Q: The target is ADP-ribose pyrophosphatase: MNIEKIITSKNIYDGRIVKLDINEVELPNGQIAKREVVSHKPGVSIVAIDDKNNFIFVKQFRSGIGDELIEIPAGLVENGENPKSAARRELQEEIGYDCSNLELLCSFYPSPGFCNEVTYIYLATNLIKSSLPKDEDEFIELIRIPMAEIKSLYNKEYTVDGKTILGITLALNRLSK

The starting minibinder is: NDDDEEAFREFYQAFLIYIVEKFREGKISREEKYKYLSRAMNLYDQGDEEALRALAEEFEAMVN

A: All structures and outcomes here are computed, so they are plausible but untested.

Q: Binder Y12 hydrogen-bonds to target R88, while binder F23 has no steady contact. Would I regret ordering Y12K/F23K?

A: Probably; predicted binding gets worse. No reliable pose emerges, so contacts cannot explain the decline.

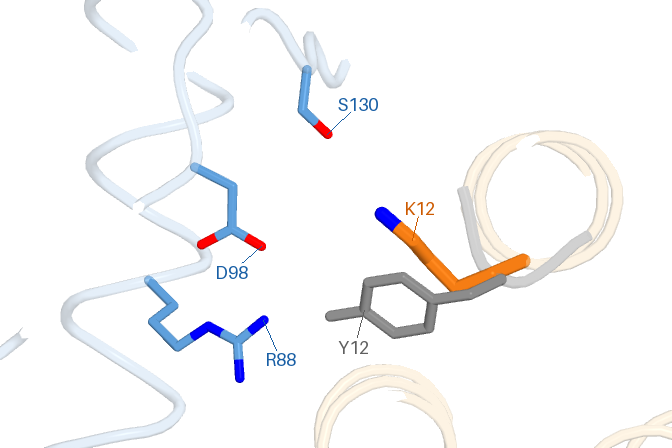
Y12K near target R88, D98 and S130, with old side chains gray, new ones orange and target residues blue. Dashes in these pictures mark polar contacts in a single prediction; the text follows the consensus of the predictions, so the two can differ.

Q: Binder R30 pairs with target D135, K35 rests on target G80, and S38 hydrogen-bonds to target S85. What does R30K/K35Q/S38V do to the complex's strength?

A: Nothing notable is predicted. The salt bridge goes, glutamine grazes G80, and valine packs against target E81 and S85, perhaps offsetting the lost bonds.

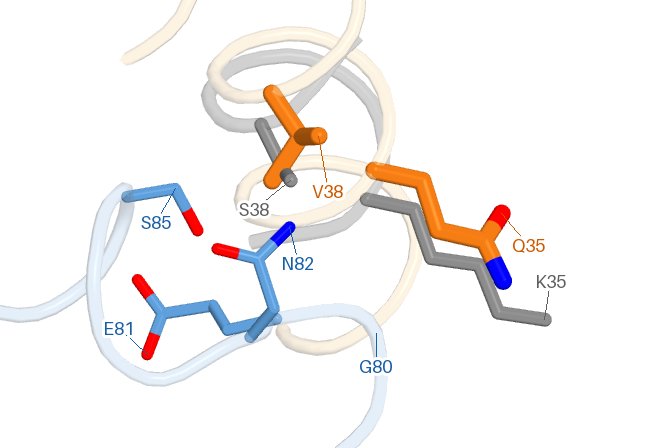
S38V and K35Q beside target G80, E81, N82 and S85.

Q: Binder I17 brushes target S131 and L132; M41 lies against target S85, R88 and R89. Should we expect I17Q/M41Y to improve binding?

A: Yes, a large improvement is expected, and both mutations carry forward. Glutamine hydrogen-bonds to the S131 backbone, while tyrosine keeps methionine's packing and hydrogen-bonds to target Q92. Either could help by supplying a polar group that the old side chain lacked.

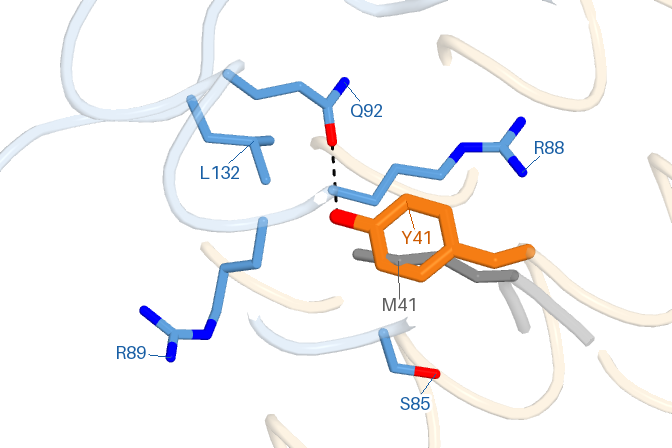
M41Y among target S85, R88, R89, Q92 and L132.

Q: Binder Y12 now hydrogen-bonds to target R88 and D98, K22 has no steady contact, and L37 touches target R89. Is Y12K/K22A/L37M a poorer binder than the best design so far?

A: No, it is predicted to be better, and all three mutations are kept. K12 forms a salt bridge with D98, and M37 still touches R89. Binder Q13 gains hydrogen bonds to target Q92 and S130, though Q17 loses its backbone bond. The charge pair may help, but Y12K also appeared in a weaker variant, so context or the accompanying mutations matter.

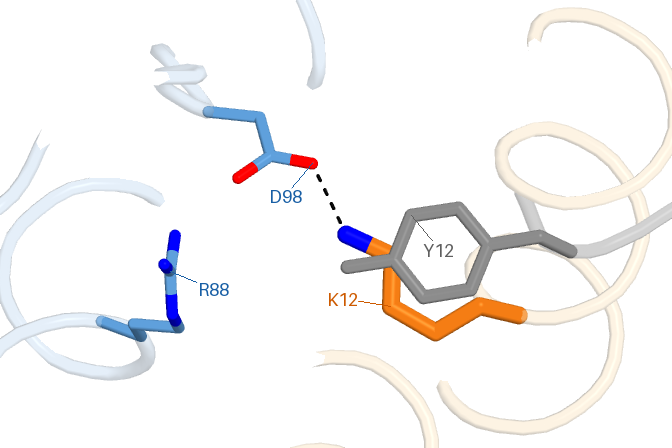
Y12K beside target R88 and D98.

Q: Binder R9 packs against target I128, and K35 skims target N79 and G80. Does R9F/K35Q improve binding?

A: No, the prediction is a regression. Phenylalanine contacts target D98, I128 and S130, but binder R30 loses its salt bridge and N42 its hydrogen bond to target N82. The ring may shift the binder unfavorably.

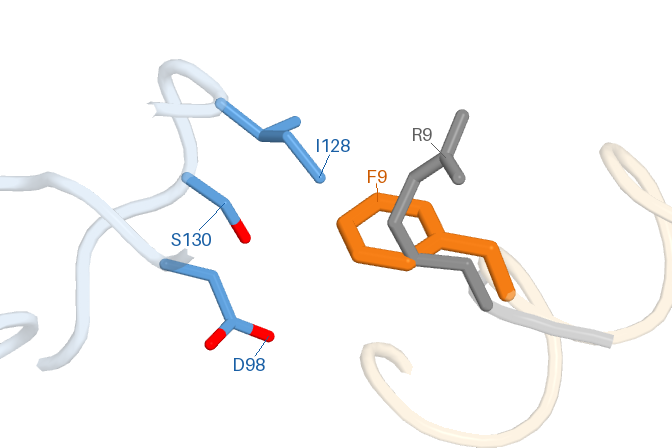
R9F near target D98, I128 and S130.

Q: Binder S38 now hydrogen-bonds to target N82 and S85. Would I regret R9F/K35Q/S38V, which replaces it too?

A: Probably; predicted binding gets much worse. Valine touches target E81 and S85 but has no hydroxyl to bond with. Serine seems to matter more here than in the starting design, where it lacked the N82 bond.

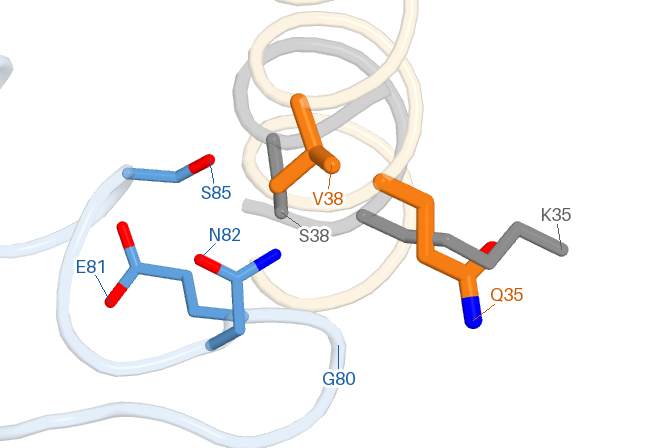
S38V and K35Q facing target G80, E81, N82 and S85.

Q: Binder K35 only grazes the target, and M62 has no steady contact. What does K35Q/M62L do to the complex's strength?

A: Nothing notable is predicted, so neither mutation is kept. Glutamine settles against target G80, and leucine finds no partner. K35Q looks tolerated, pointing to R9F as the likelier liability in R9F/K35Q.

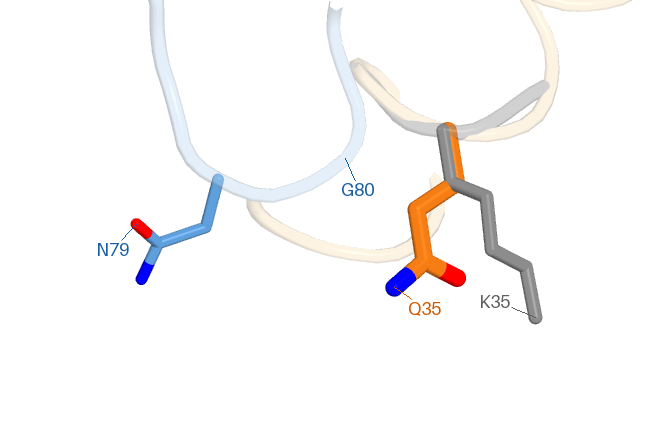
K35Q beside target N79 and G80.

Q: Binder R24 rests on target P133, K35 skims target G80, and Y44 has no steady contact. Should we expect R24K/K35Q/Y44Q to help?

A: No, expect a steep decline. Lysine still touches P133, and Q44 hydrogen-bonds to target R88, but binder K12 loses its salt bridge and D45 its packing against R88. Glutamine may disturb that neighborhood, though its effect is not isolated.

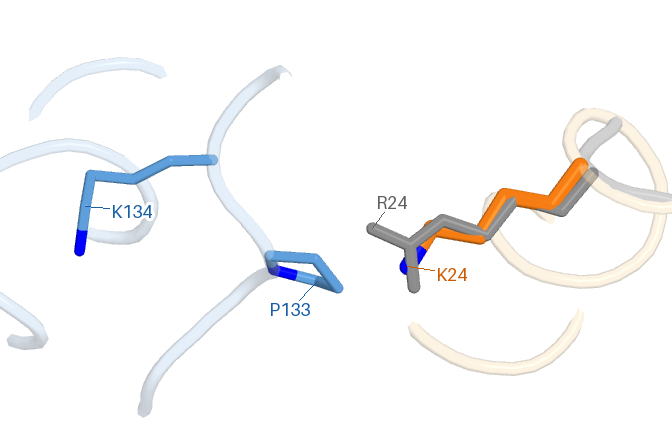
R24K near target P133 and K134.

Q: Binder R30 pairs with target D135, S38 bonds to target N82 and S85, and D48 has no steady contact. Is R30K/S38V/D48N a poorer binder?

A: Yes, far poorer in the prediction. Lysine loses the salt bridge, valine touches only target E81, and binder N42 releases N82. These polar losses plausibly add up.

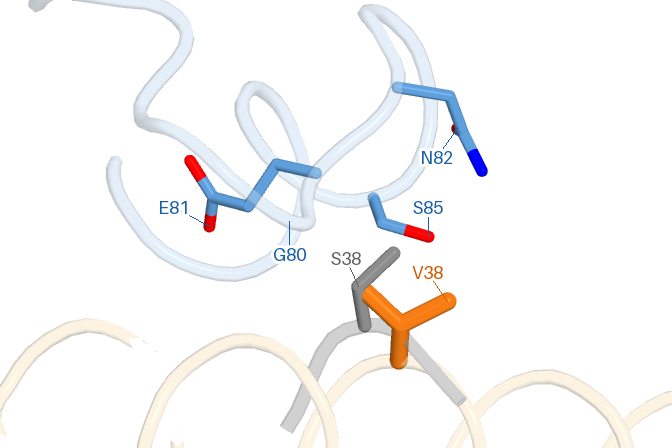
S38V beside target G80, E81, N82 and S85.

Q: Binder Q13 bonds to target Q92, S130 and S131, Y34 packs against target E78, E81 and R89, and Y41 against target S85, R88 and R89. Is Q13S/Y34L/Y41R an improvement?

A: No, a large regression is predicted, with no dependable pose. Shortening two contacting side chains and placing a positive charge beside target arginines could each hurt.

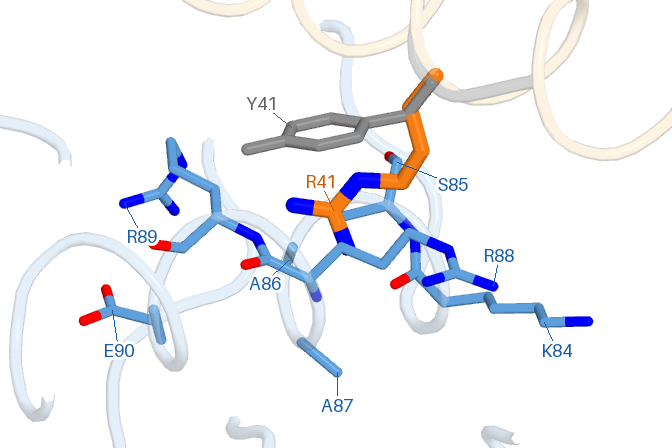
Y41R, overlaid on the earlier design's pose, near target S85, R88 and R89.

Q: Would I regret just K35Q/S38V, replacing the binder's glancing contact with target G80 and its hydroxyl bonded to target N82 and S85?

A: Probably; predicted binding falls sharply. Both new residues touch the target, but serine's bonds vanish, as do binder N42's hydrogen bond and R30's salt bridge. Since K35Q was tolerated alongside M62L, valine is the likely cause.

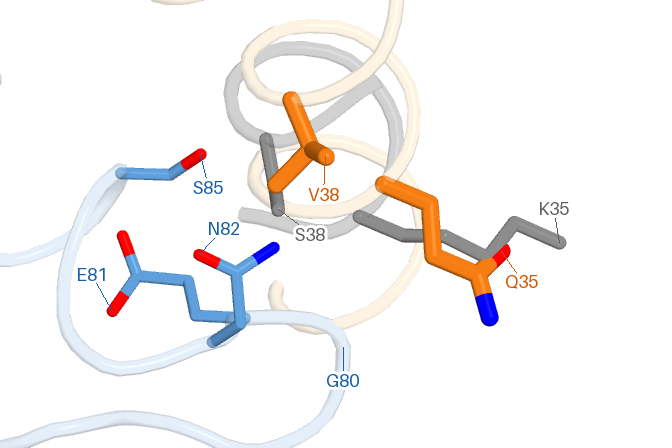
S38V and K35Q near target G80, E81, N82 and S85.

Q: Binder Y41 lies along the target's S85–Q92 stretch, N42 bonds to target N82, and D45 pairs with target R88. What does Y41Q/N42D/D45E do to the complex?

A: It is predicted to weaken it greatly. Glutamine keeps the bond to target Q92, aspartate keeps the N82 bond, and glutamate adds a salt bridge to target K84. However, position 41 no longer packs against target R89, suggesting that polar contacts may not replace the ring's broad surface.

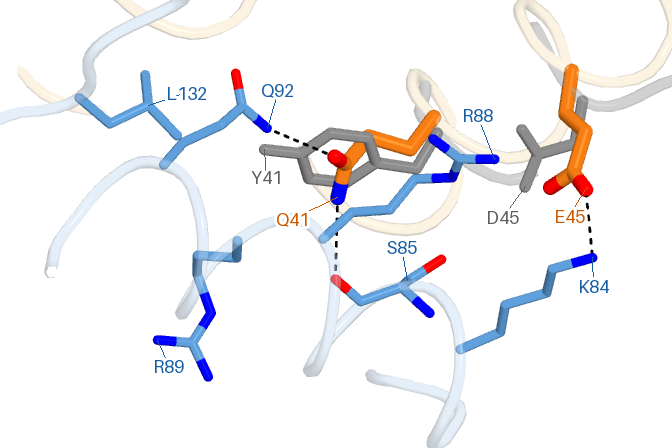
Y41Q and D45E near target K84, S85, R88, R89 and Q92.

Q: Binder S38 bonds to target N82 and S85, while Y44 has no steady partner. Should we expect S38V/Y44Q to improve things?

A: No, expect a large decline. The pose is too uncertain to interpret, though both mutations appear in other much weaker variants.

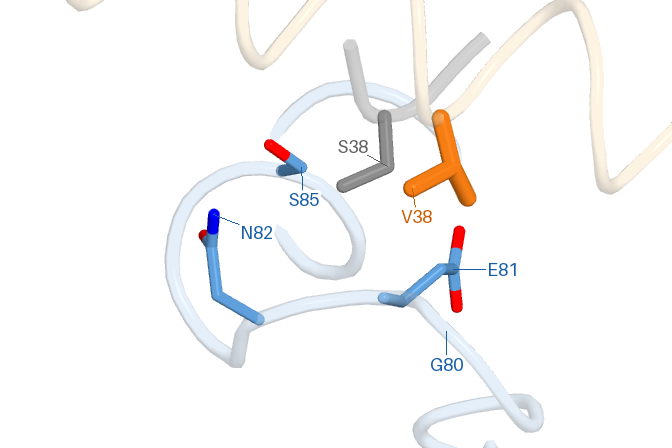
S38V by target G80, E81, N82 and S85.

Q: Binder R9 touches target I128, and Y41 covers target R88 and R89. Is R9A/Y41K a poorer binder?

A: Yes, much poorer by prediction, and it lacks a trustworthy pose. Lysine may repel those arginines, while alanine probably cannot reach I128.

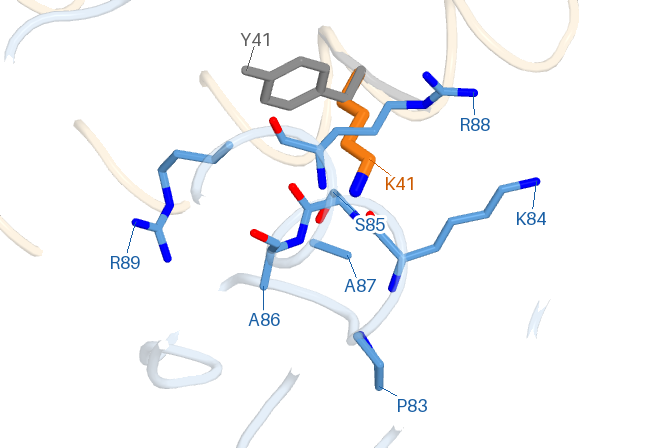
Y41K, overlaid on the earlier design's pose, near target S85, R88 and R89.

Q: Binder K12 pairs with target D98, M37 touches target R89, and Y41 bonds to target Q92. Does restoring the starting residues with K12Y/M37L/Y41M improve binding?

A: No, a large regression is predicted. Positions 37 and 41 keep their packing, and Y12 bonds to target R88, but the D98 and Q92 links disappear, along with binder Q13's hydrogen bonds. That polar network probably matters.

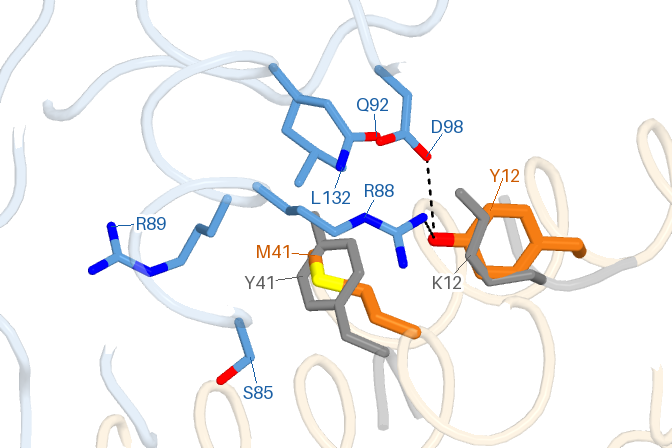
Y41M and K12Y near target S85, R88, R89, Q92 and D98.

Q: Binder M37 rests on target R89, and N42 bonds to target N82. Would I regret M37W/N42H?

A: Probably; predicted binding is far worse, and no clear pose emerges. The bulkier rings may crowd the interface, but there are no contacts to confirm that.

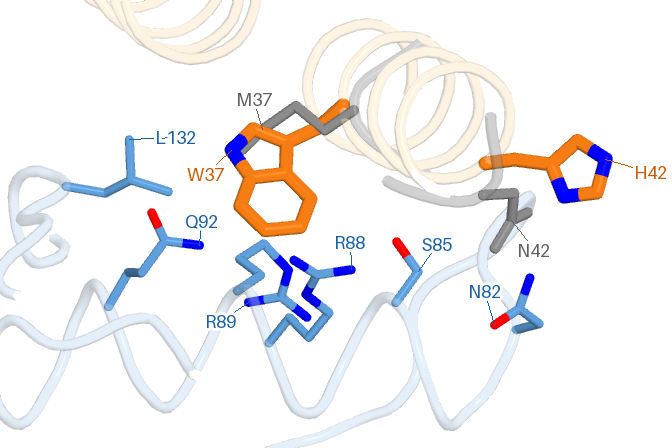
M37W and N42H near target N82, S85, R88 and R89.

Q: Binder R9 touches target I128, E31 touches target N79, and N42 bonds to target N82. What does R9Y/E31L/N42Y do to the complex?

A: It is expected to weaken it considerably. Y9 hydrogen-bonds to target D98 and S130, and leucine keeps the N79 contact, but Y42 loses the N82 bond and only brushes target S85. That loss may outweigh the gains.

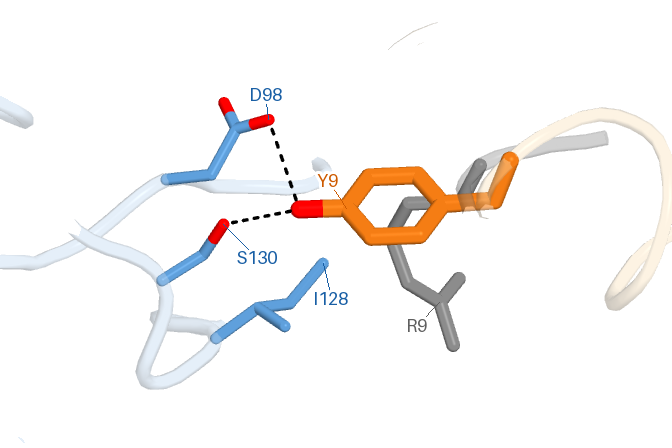
R9Y beside target D98, I128 and S130.

Q: Which design comes out best?

A: The one carrying Y12K/I17Q/K22A/L37M/M41Y, which has a confidently modelled interface and is predicted to bind far better than the start: NDDDEEAFREFKQAFLQYIVEAFREGKISREEKYKYMSRAYNLYDQGDEEALRALAEEFEAMVN

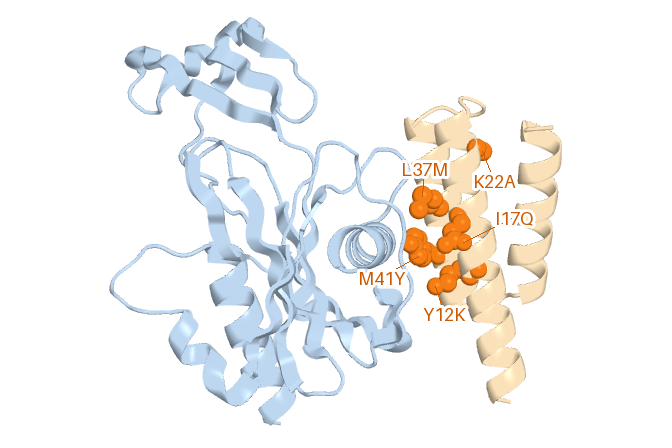
The final complex, with the target pale blue, the binder pale orange and changed side chains as orange spheres.

Q: What does this target want from a binder?

A: The predictions favor tyrosine at binder position 41, lying against target S85, R88 and R89 while bonding to Q92. Around it, they favor small polar S38 and N42 at target N82, aromatic Y34 and flexible M37 against target R89, and acidic D45 opposite target R88.

Binder K12 and R30 supply positive charges for target D98 and D135, and Q13 bonds to target Q92, S130 and S131. Binder R9 rests on target I128, and V20 and R24 on target P133.

The predictions argue against valine at 38 in this design, positive charge at 41, glutamine at 44, and rings at 9, 37 or 42, although all were tried alongside other mutations. Extra contacts alone do not ensure better predicted binding, especially when existing hydrogen bonds and salt bridges are lost.